The target is the bacterial molybdopterin synthase sulfur carrier subunit.

Target sequence: MTQLNLLGPAREAAGIGRVEVSGETVGEILDAAAERYGTEFARVLARSQVWVNSEPASRDSRVGPQDEVSVLPPVSGGCAEEPSVRSSIA

Starting binder sequence: NRLRRRFMEIYRLVSKDIKKISDAELDRMADELQIFMLNPMFSSEERKDMHDNLIQIYDEKEERKKARQ

Predicted starting complex, target first:
Amino acid sequence: MTQLNLLGPAREAAGIGRVEVSGETVGEILDAAAERYGTEFARVLARSQVWVNSEPASRDSRVGPQDEVSVLPPVSGGCAEEPSVRSSIA
Amino acid sequence: NRLRRRFMEIYRLVSKDIKKISDAELDRMADELQIFMLNPMFSSEERKDMHDNLIQIYDEKEERKKARQ
């Protein structure tokens, strides 16, 4: 079992912020969570970054019982929905 | 330097004054940390600190919810 941390909209969609999920890779963990928590969670997940032990990870990354997987949903910085100044431009 | 200064400020606030930070500010800081974590100017060590801060923010929000019982 691997610990899955769900943050922001992912936590809201699943109704829980920390859960143990079976799987040998990040992809297996995420697929199991998507089946467990439903379509809205899966949509949030598909747009989210995934980290393992405080480092970016891919779906092919292997995980063990000592690892933590975190789902980090996107922030609004990638779309021009609001007329605000980007802080990444000096 | 401005981004690093902002991260350093967030780091100190989360570590020392998190209970004084409003829910709205916690959400804003969480969003900023996620943007910083994508920026290649930051080191692996800084990204680990950012990730820790992000988790601390969400844990604090849950603690506040429990404390209202």

All structures and binding effects here are computed predictions, not experimental findings.

## Step 1: position 51

Q: Does the binder gain or lose affinity with H to Y at position 51?

A: Neither; predicted affinity is about the same. H51 packs against target W51 and S54 and hydrogen-bonds to S54 and S70. Tyrosine retains the S70 bond and rests against both serines, which may be compensation enough. The starting design remains the reference.

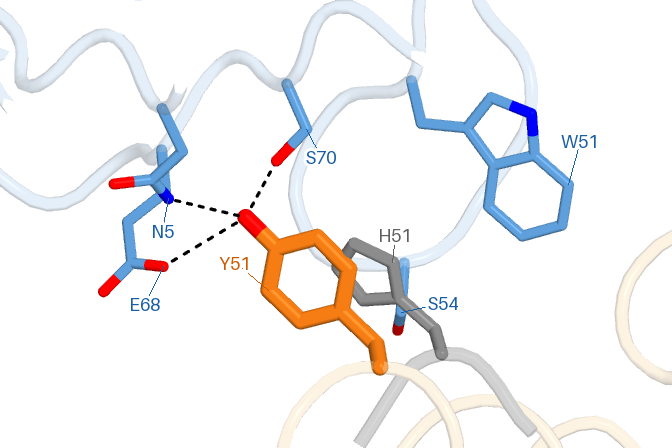
H to Y at position 51 near target W51, S54 and S70, with the old side chain gray, the new orange and target residues blue. Only one of the repeated predictions is pictured each time, with dashes for its possible hydrogen bonds; the text counts only contacts that most of the models share.

## Step 2: positions 46 and 54

Q: Do E to D at position 46 and L to A at position 54 weaken the interaction?

A: No, the modelled interaction is essentially unaffected, so the reference stands. Position 46 has no lasting contact either way. Alanine gives up leucine's packing against target L7 and only grazes L72, but the binder shifts and its I55 reaches L7, perhaps offsetting the loss.

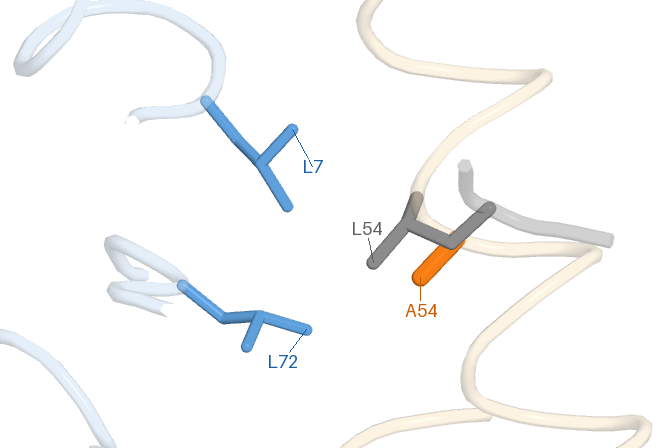
L to A at position 54 near target L7 and L72.

## Step 3: positions 47 and 54

Q: How does binding shift, if at all, with R to E at position 47 and L to I at position 54?

A: Predicted binding shifts downward. In the reference, R47 lies against target W51 and L54 against target L7. The variant cannot be placed reliably, though repulsion between its new glutamate and target E55 is one possible cause.

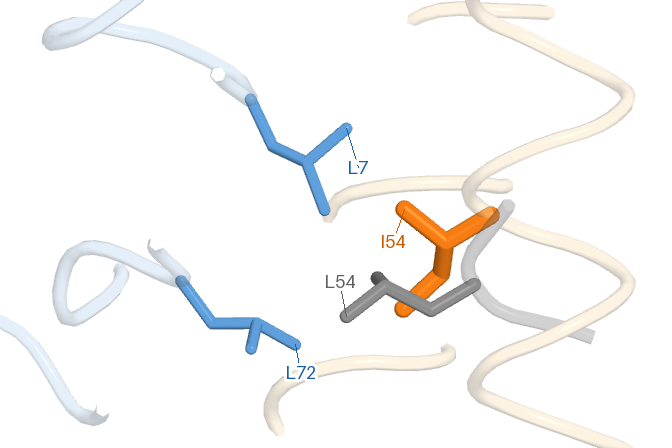
L to I at position 54 near target L7 and L72.

## Step 4: positions 31 and 62

Q: Do D to P at position 31 and E to H at position 62 improve binding?

A: Yes, predicted binding goes up, making this the reference. Position 31 loses contact with target V75, and position 62 trades a salt bridge with target R11 for packing. Binder I55 and Y58 gain contacts with target L7 and P73, and binder K65 pairs with target E12, while binder H51 lets go of target S54. The gains may outweigh the losses, but neither mutation can be credited alone.

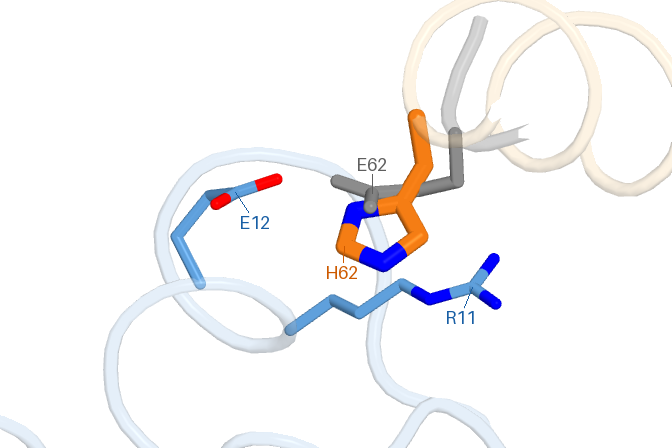
E to H at position 62 near target R11 and E12, with the old binder laid onto the new pose.

## Step 5: position 48

Q: In which direction does K to R at position 48 push binding?

A: Nowhere; computed binding stays put, and K48 is kept. Both positive side chains only brush target S54, so there is probably little to gain or lose.

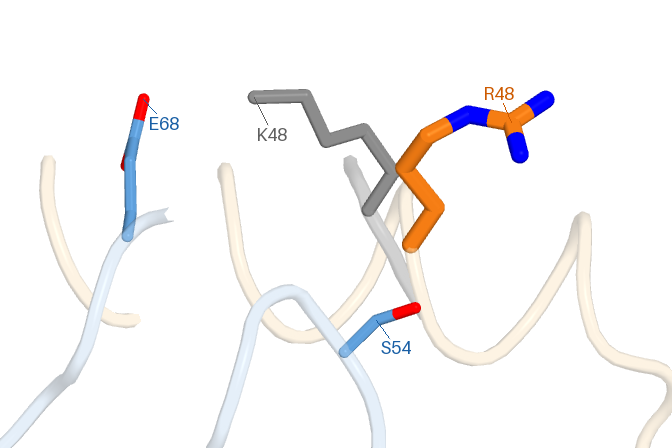
K to R at position 48 near target S54 and E68.

## Step 6: positions 27 and 38

Q: Do D to S at position 27 and L to Y at position 38 compromise binding?

A: No, the variant is predicted to match the reference, which stays. Position 27 has no stable contact. Where leucine skims target Q49 and P56, the larger tyrosine packs against both and W51, and binder Q34 gains a hydrogen bond to Q49. The added contacts bring no evident benefit here.

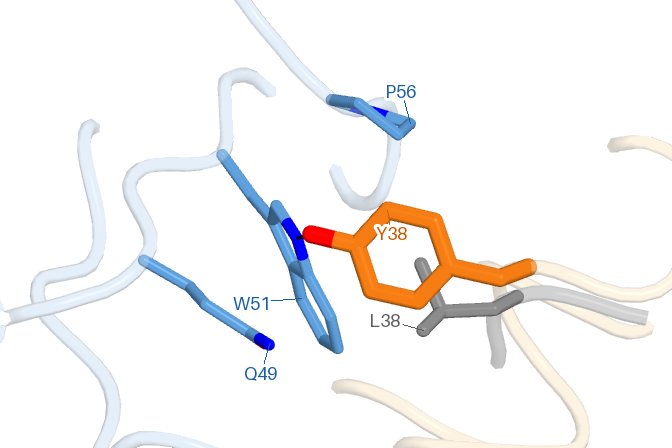
L to Y at position 38 near target Q49, W51 and P56.

## Step 7: positions 38, 48 and 51

Q: Is affinity gained or lost with L to I at position 38, K to T at position 48 and H to N at position 51?

A: The variant loses predicted affinity and has no dependable pose. Binder L38 and K48 touch the target only lightly, whereas H51 hydrogen-bonds to target S70. The shorter asparagine may miss that partner, though the mutations cannot be separated.

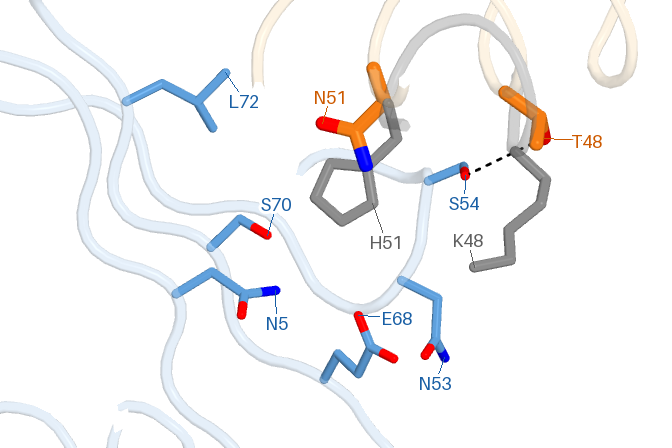
H to N at position 51 and K to T at position 48 near target N53, S54 and S70.

## Step 8: positions 27 and 62

Q: Do D to S at position 27 and H to Y at position 62 weaken the interaction?

A: No, the modelled interaction tightens, and both mutations join the reference. Position 27 still has no lasting contact, tyrosine replaces histidine against target R11, and binder Q34 gains a hydrogen bond to target Q49. A broader ring may suit arginine's flat charged group, but it is not tested alone.

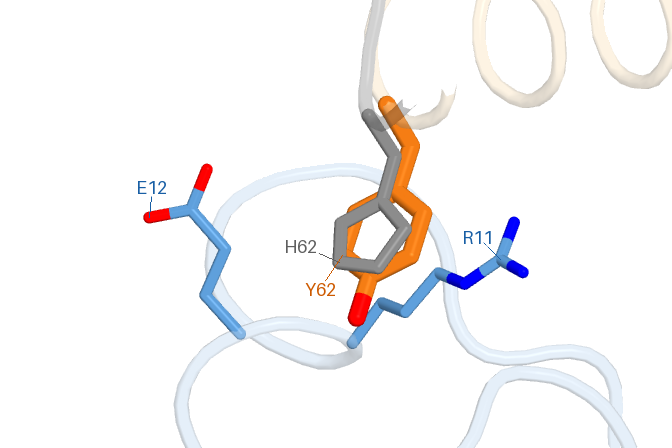
H to Y at position 62 near target R11 and E12.

## Step 9: positions 48 and 55

Q: How, if at all, do K to E at position 48 and I to L at position 55 shift binding?

A: Predicted binding doesn't shift, and neither is kept. Position 48 merely grazes target S54 with either charge. Leucine preserves the nonpolar contact with target L7 and adds N5, apparently an even trade.

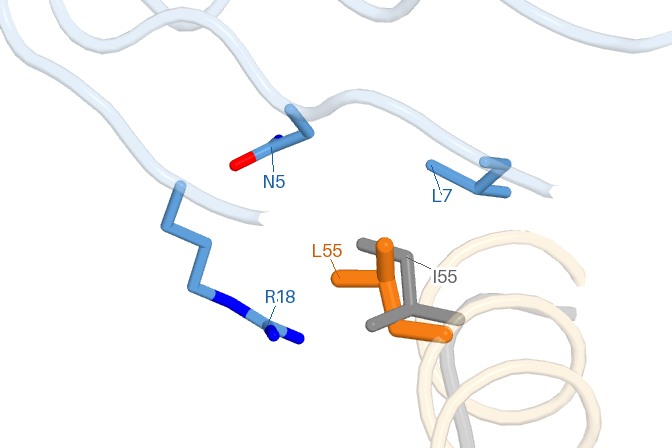
I to L at position 55 near target N5, L7 and R18.

## Step 10: positions 34, 37 and 58

Q: Is binding better with Q to M at position 34, M to Y at position 37 and Y to F at position 58?

A: No, it is predicted to be far worse, with no trustworthy pose. Binder Q34 hydrogen-bonds to target Q49 and the P73 backbone, which methionine cannot replicate. Binder M37 meets target W51, and Y58 meets target L7 and P73, so added bulk or a missing hydroxyl could also matter.

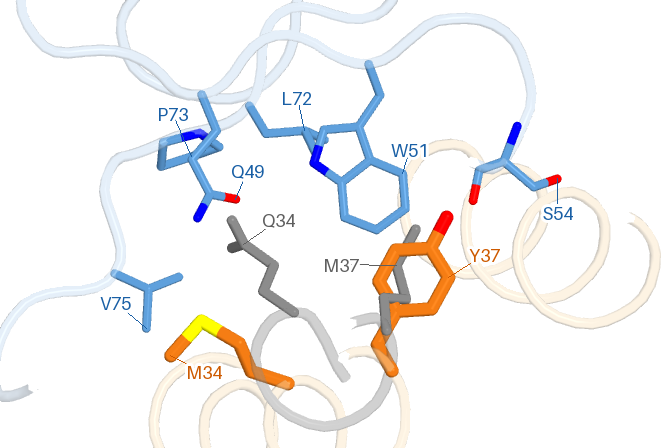
Q to M at position 34 and M to Y at position 37, overlaid on the earlier pose near target Q49, W51 and P73.

## Step 11: positions 51 and 55

Q: Which way do H to Q at position 51 and I to E at position 55 push binding?

A: Sharply downward in the prediction, leaving the pose uncertain. Binder H51 hydrogen-bonds to target S70 and the N53 backbone, and I55 covers target L7. Glutamine may disturb those bonds, while glutamate would put a charge against a nonpolar surface.

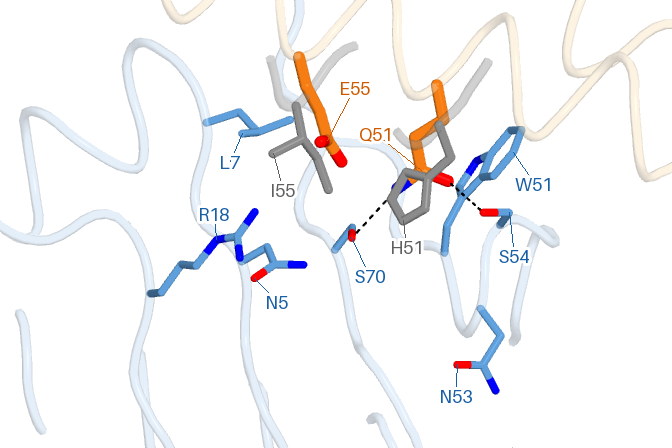
H to Q at position 51 and I to E at position 55 near target L7, N53 and S70.

## Step 12: positions 38, 59 and 62

Q: Do L to I at position 38, D to Q at position 59 and Y to E at position 62 compromise binding?

A: Yes, expected binding suffers badly, and no reliable pose emerges. In the reference, L38 touches target W51, D59 forms salt bridges with target R11 and R18, and Y62 leans on R11. Losing the charge at 59 and the ring at 62 plausibly loosens the hold on these arginines.

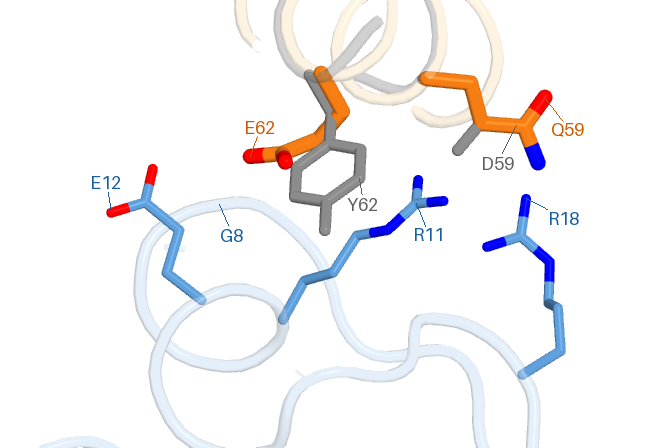
Y to E at position 62 and D to Q at position 59, overlaid on the earlier pose near target R11, E12 and R18.

## Step 13: positions 47, 58 and 62

Q: Does affinity rise or fall with R to Y at position 47, Y to V at position 58 and Y to D at position 62?

A: Predicted affinity falls steeply, and the placement is unresolved. The mutations remove the charge that pairs with target E55, the ring on target L7 and P73, and the ring on target R11, respectively. Any of these losses could contribute.

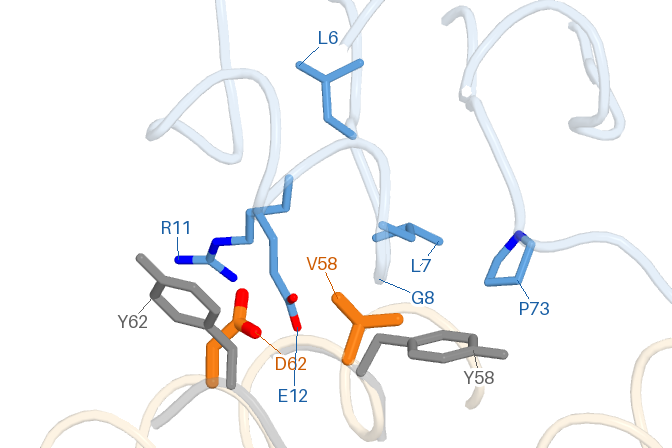
Y to V at position 58 and Y to D at position 62, overlaid on the earlier pose near target L7, R11 and P73.

## Step 14: positions 1, 38 and 60

Q: Do N to S at position 1, L to Y at position 38 and E to L at position 60 weaken the interaction?

A: No, the modelled interaction tightens greatly, and all three enter the reference. Binder L38 packs only against target W51; tyrosine hydrogen-bonds to it and also reaches Q49 and P56. Positions 1 and 60 have no lasting contacts before or after. The ring may fit this patch better, but step 6 includes it without a gain, so its companions or the changed reference may matter.

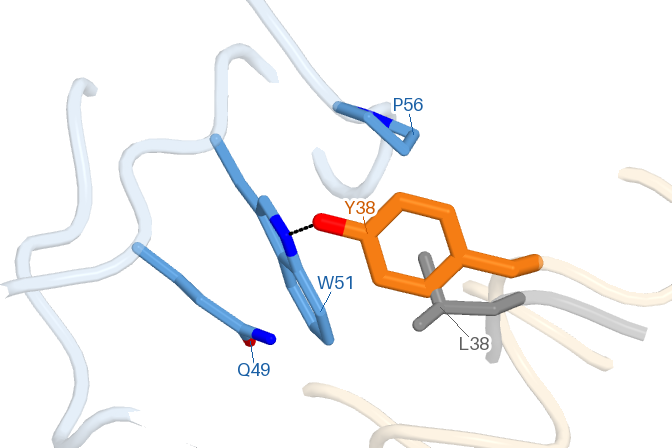
L to Y at position 38 near target Q49, W51 and P56.

## Step 15: position 54

Q: How does binding shift, if at all, with L to V at position 54?

A: Computed binding shifts upward, and the reference takes V54. Valine keeps leucine's contact with target L72 but drops W51, while binder H51 moves a hydrogen bond from target S54 to the N53 backbone. The smaller side chain may let its neighbors settle better.

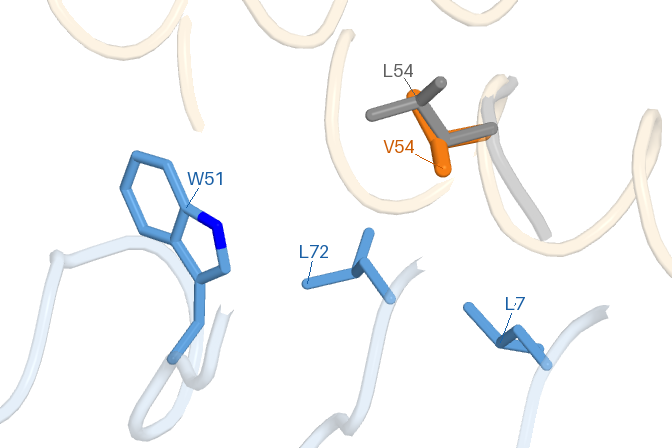
L to V at position 54 near target L7, W51 and L72.

## Step 16: positions 47 and 63

Q: Do R to M at position 47 and E to K at position 63 improve binding?

A: No, predicted binding is much worse, without a credible pose. Binder R47 forms a salt bridge with target E55, and E63 with target R11. Neutral methionine cannot replace the first, and lysine probably repels R11.

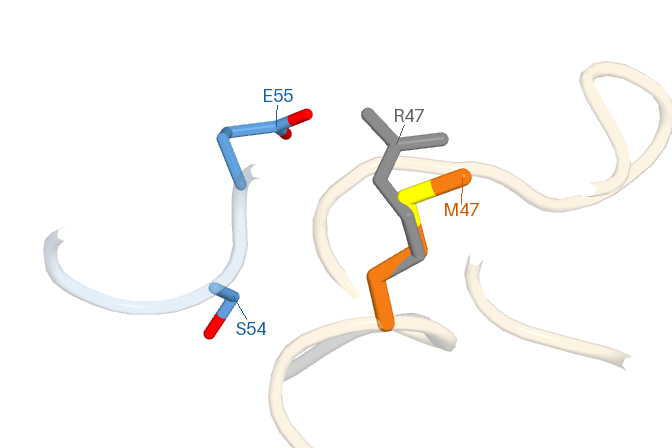
R to M at position 47, overlaid on the earlier pose near target S54 and E55.

## Step 17: positions 62 and 63

Q: In which direction do Y to Q at position 62 and E to F at position 63 push binding?

A: Far downward, as modelled, with the new contacts unknown. Binder Y62 rests on target R11 and E12, and binder E63 pairs with R11. Removing both ring and charge likely undermines this patch.

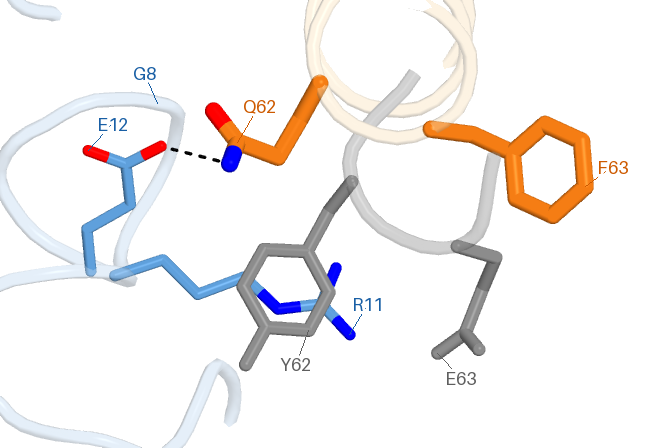
Y to Q at position 62 and E to F at position 63 near target G8, R11 and E12.

## What the target wants

The best design comes from step 15 and is predicted to bind far better than the start. It carries S1, S27, P31, Y38, V54, L60 and Y62.

Final binder sequence: SRLRRRFMEIYRLVSKDIKKISDAELSRMAPELQIFMYNPMFSSEERKDMHDNVIQIYDLKYERKKARQ

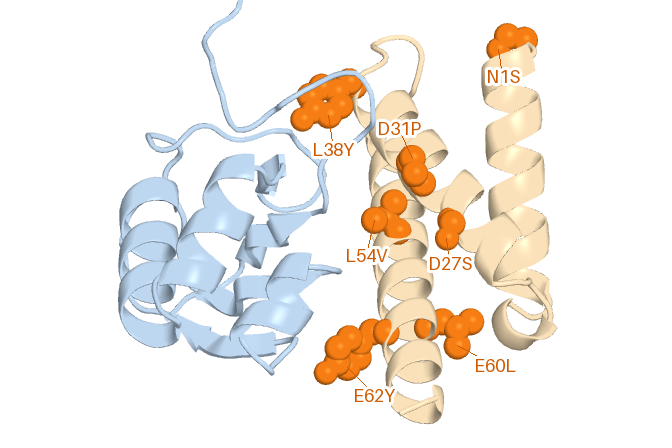
The final complex, with the target pale blue, the binder pale orange and side chains that differ from the start as orange spheres.

On the binder's second helix, the predictions favor a hydrogen-bonding Q34 for target Q49 and the P73 backbone, nonpolar I35 and M37 for target V75 and W51, and aromatic Y38 for target Q49 and P56.

On the third helix, they favor H51 bonding to target S70 and the N53 backbone, compact V54 against target L72, and rings at 58 and 62, facing target L7 and P73, and R11 and E12, respectively. Complementary charges complete the interface: positive R47 and K65 for target E55 and E12, and negative D59 and E63 for target R11, with D59 also reaching R18.

The predictions tolerate either charge at binder position 48. They disfavor removing or reversing the charges at 47, 59 and 63, stripping the rings at 58 and 62, making 34 nonpolar or making 55 acidic, although each of these warnings rests on mutations made in combination.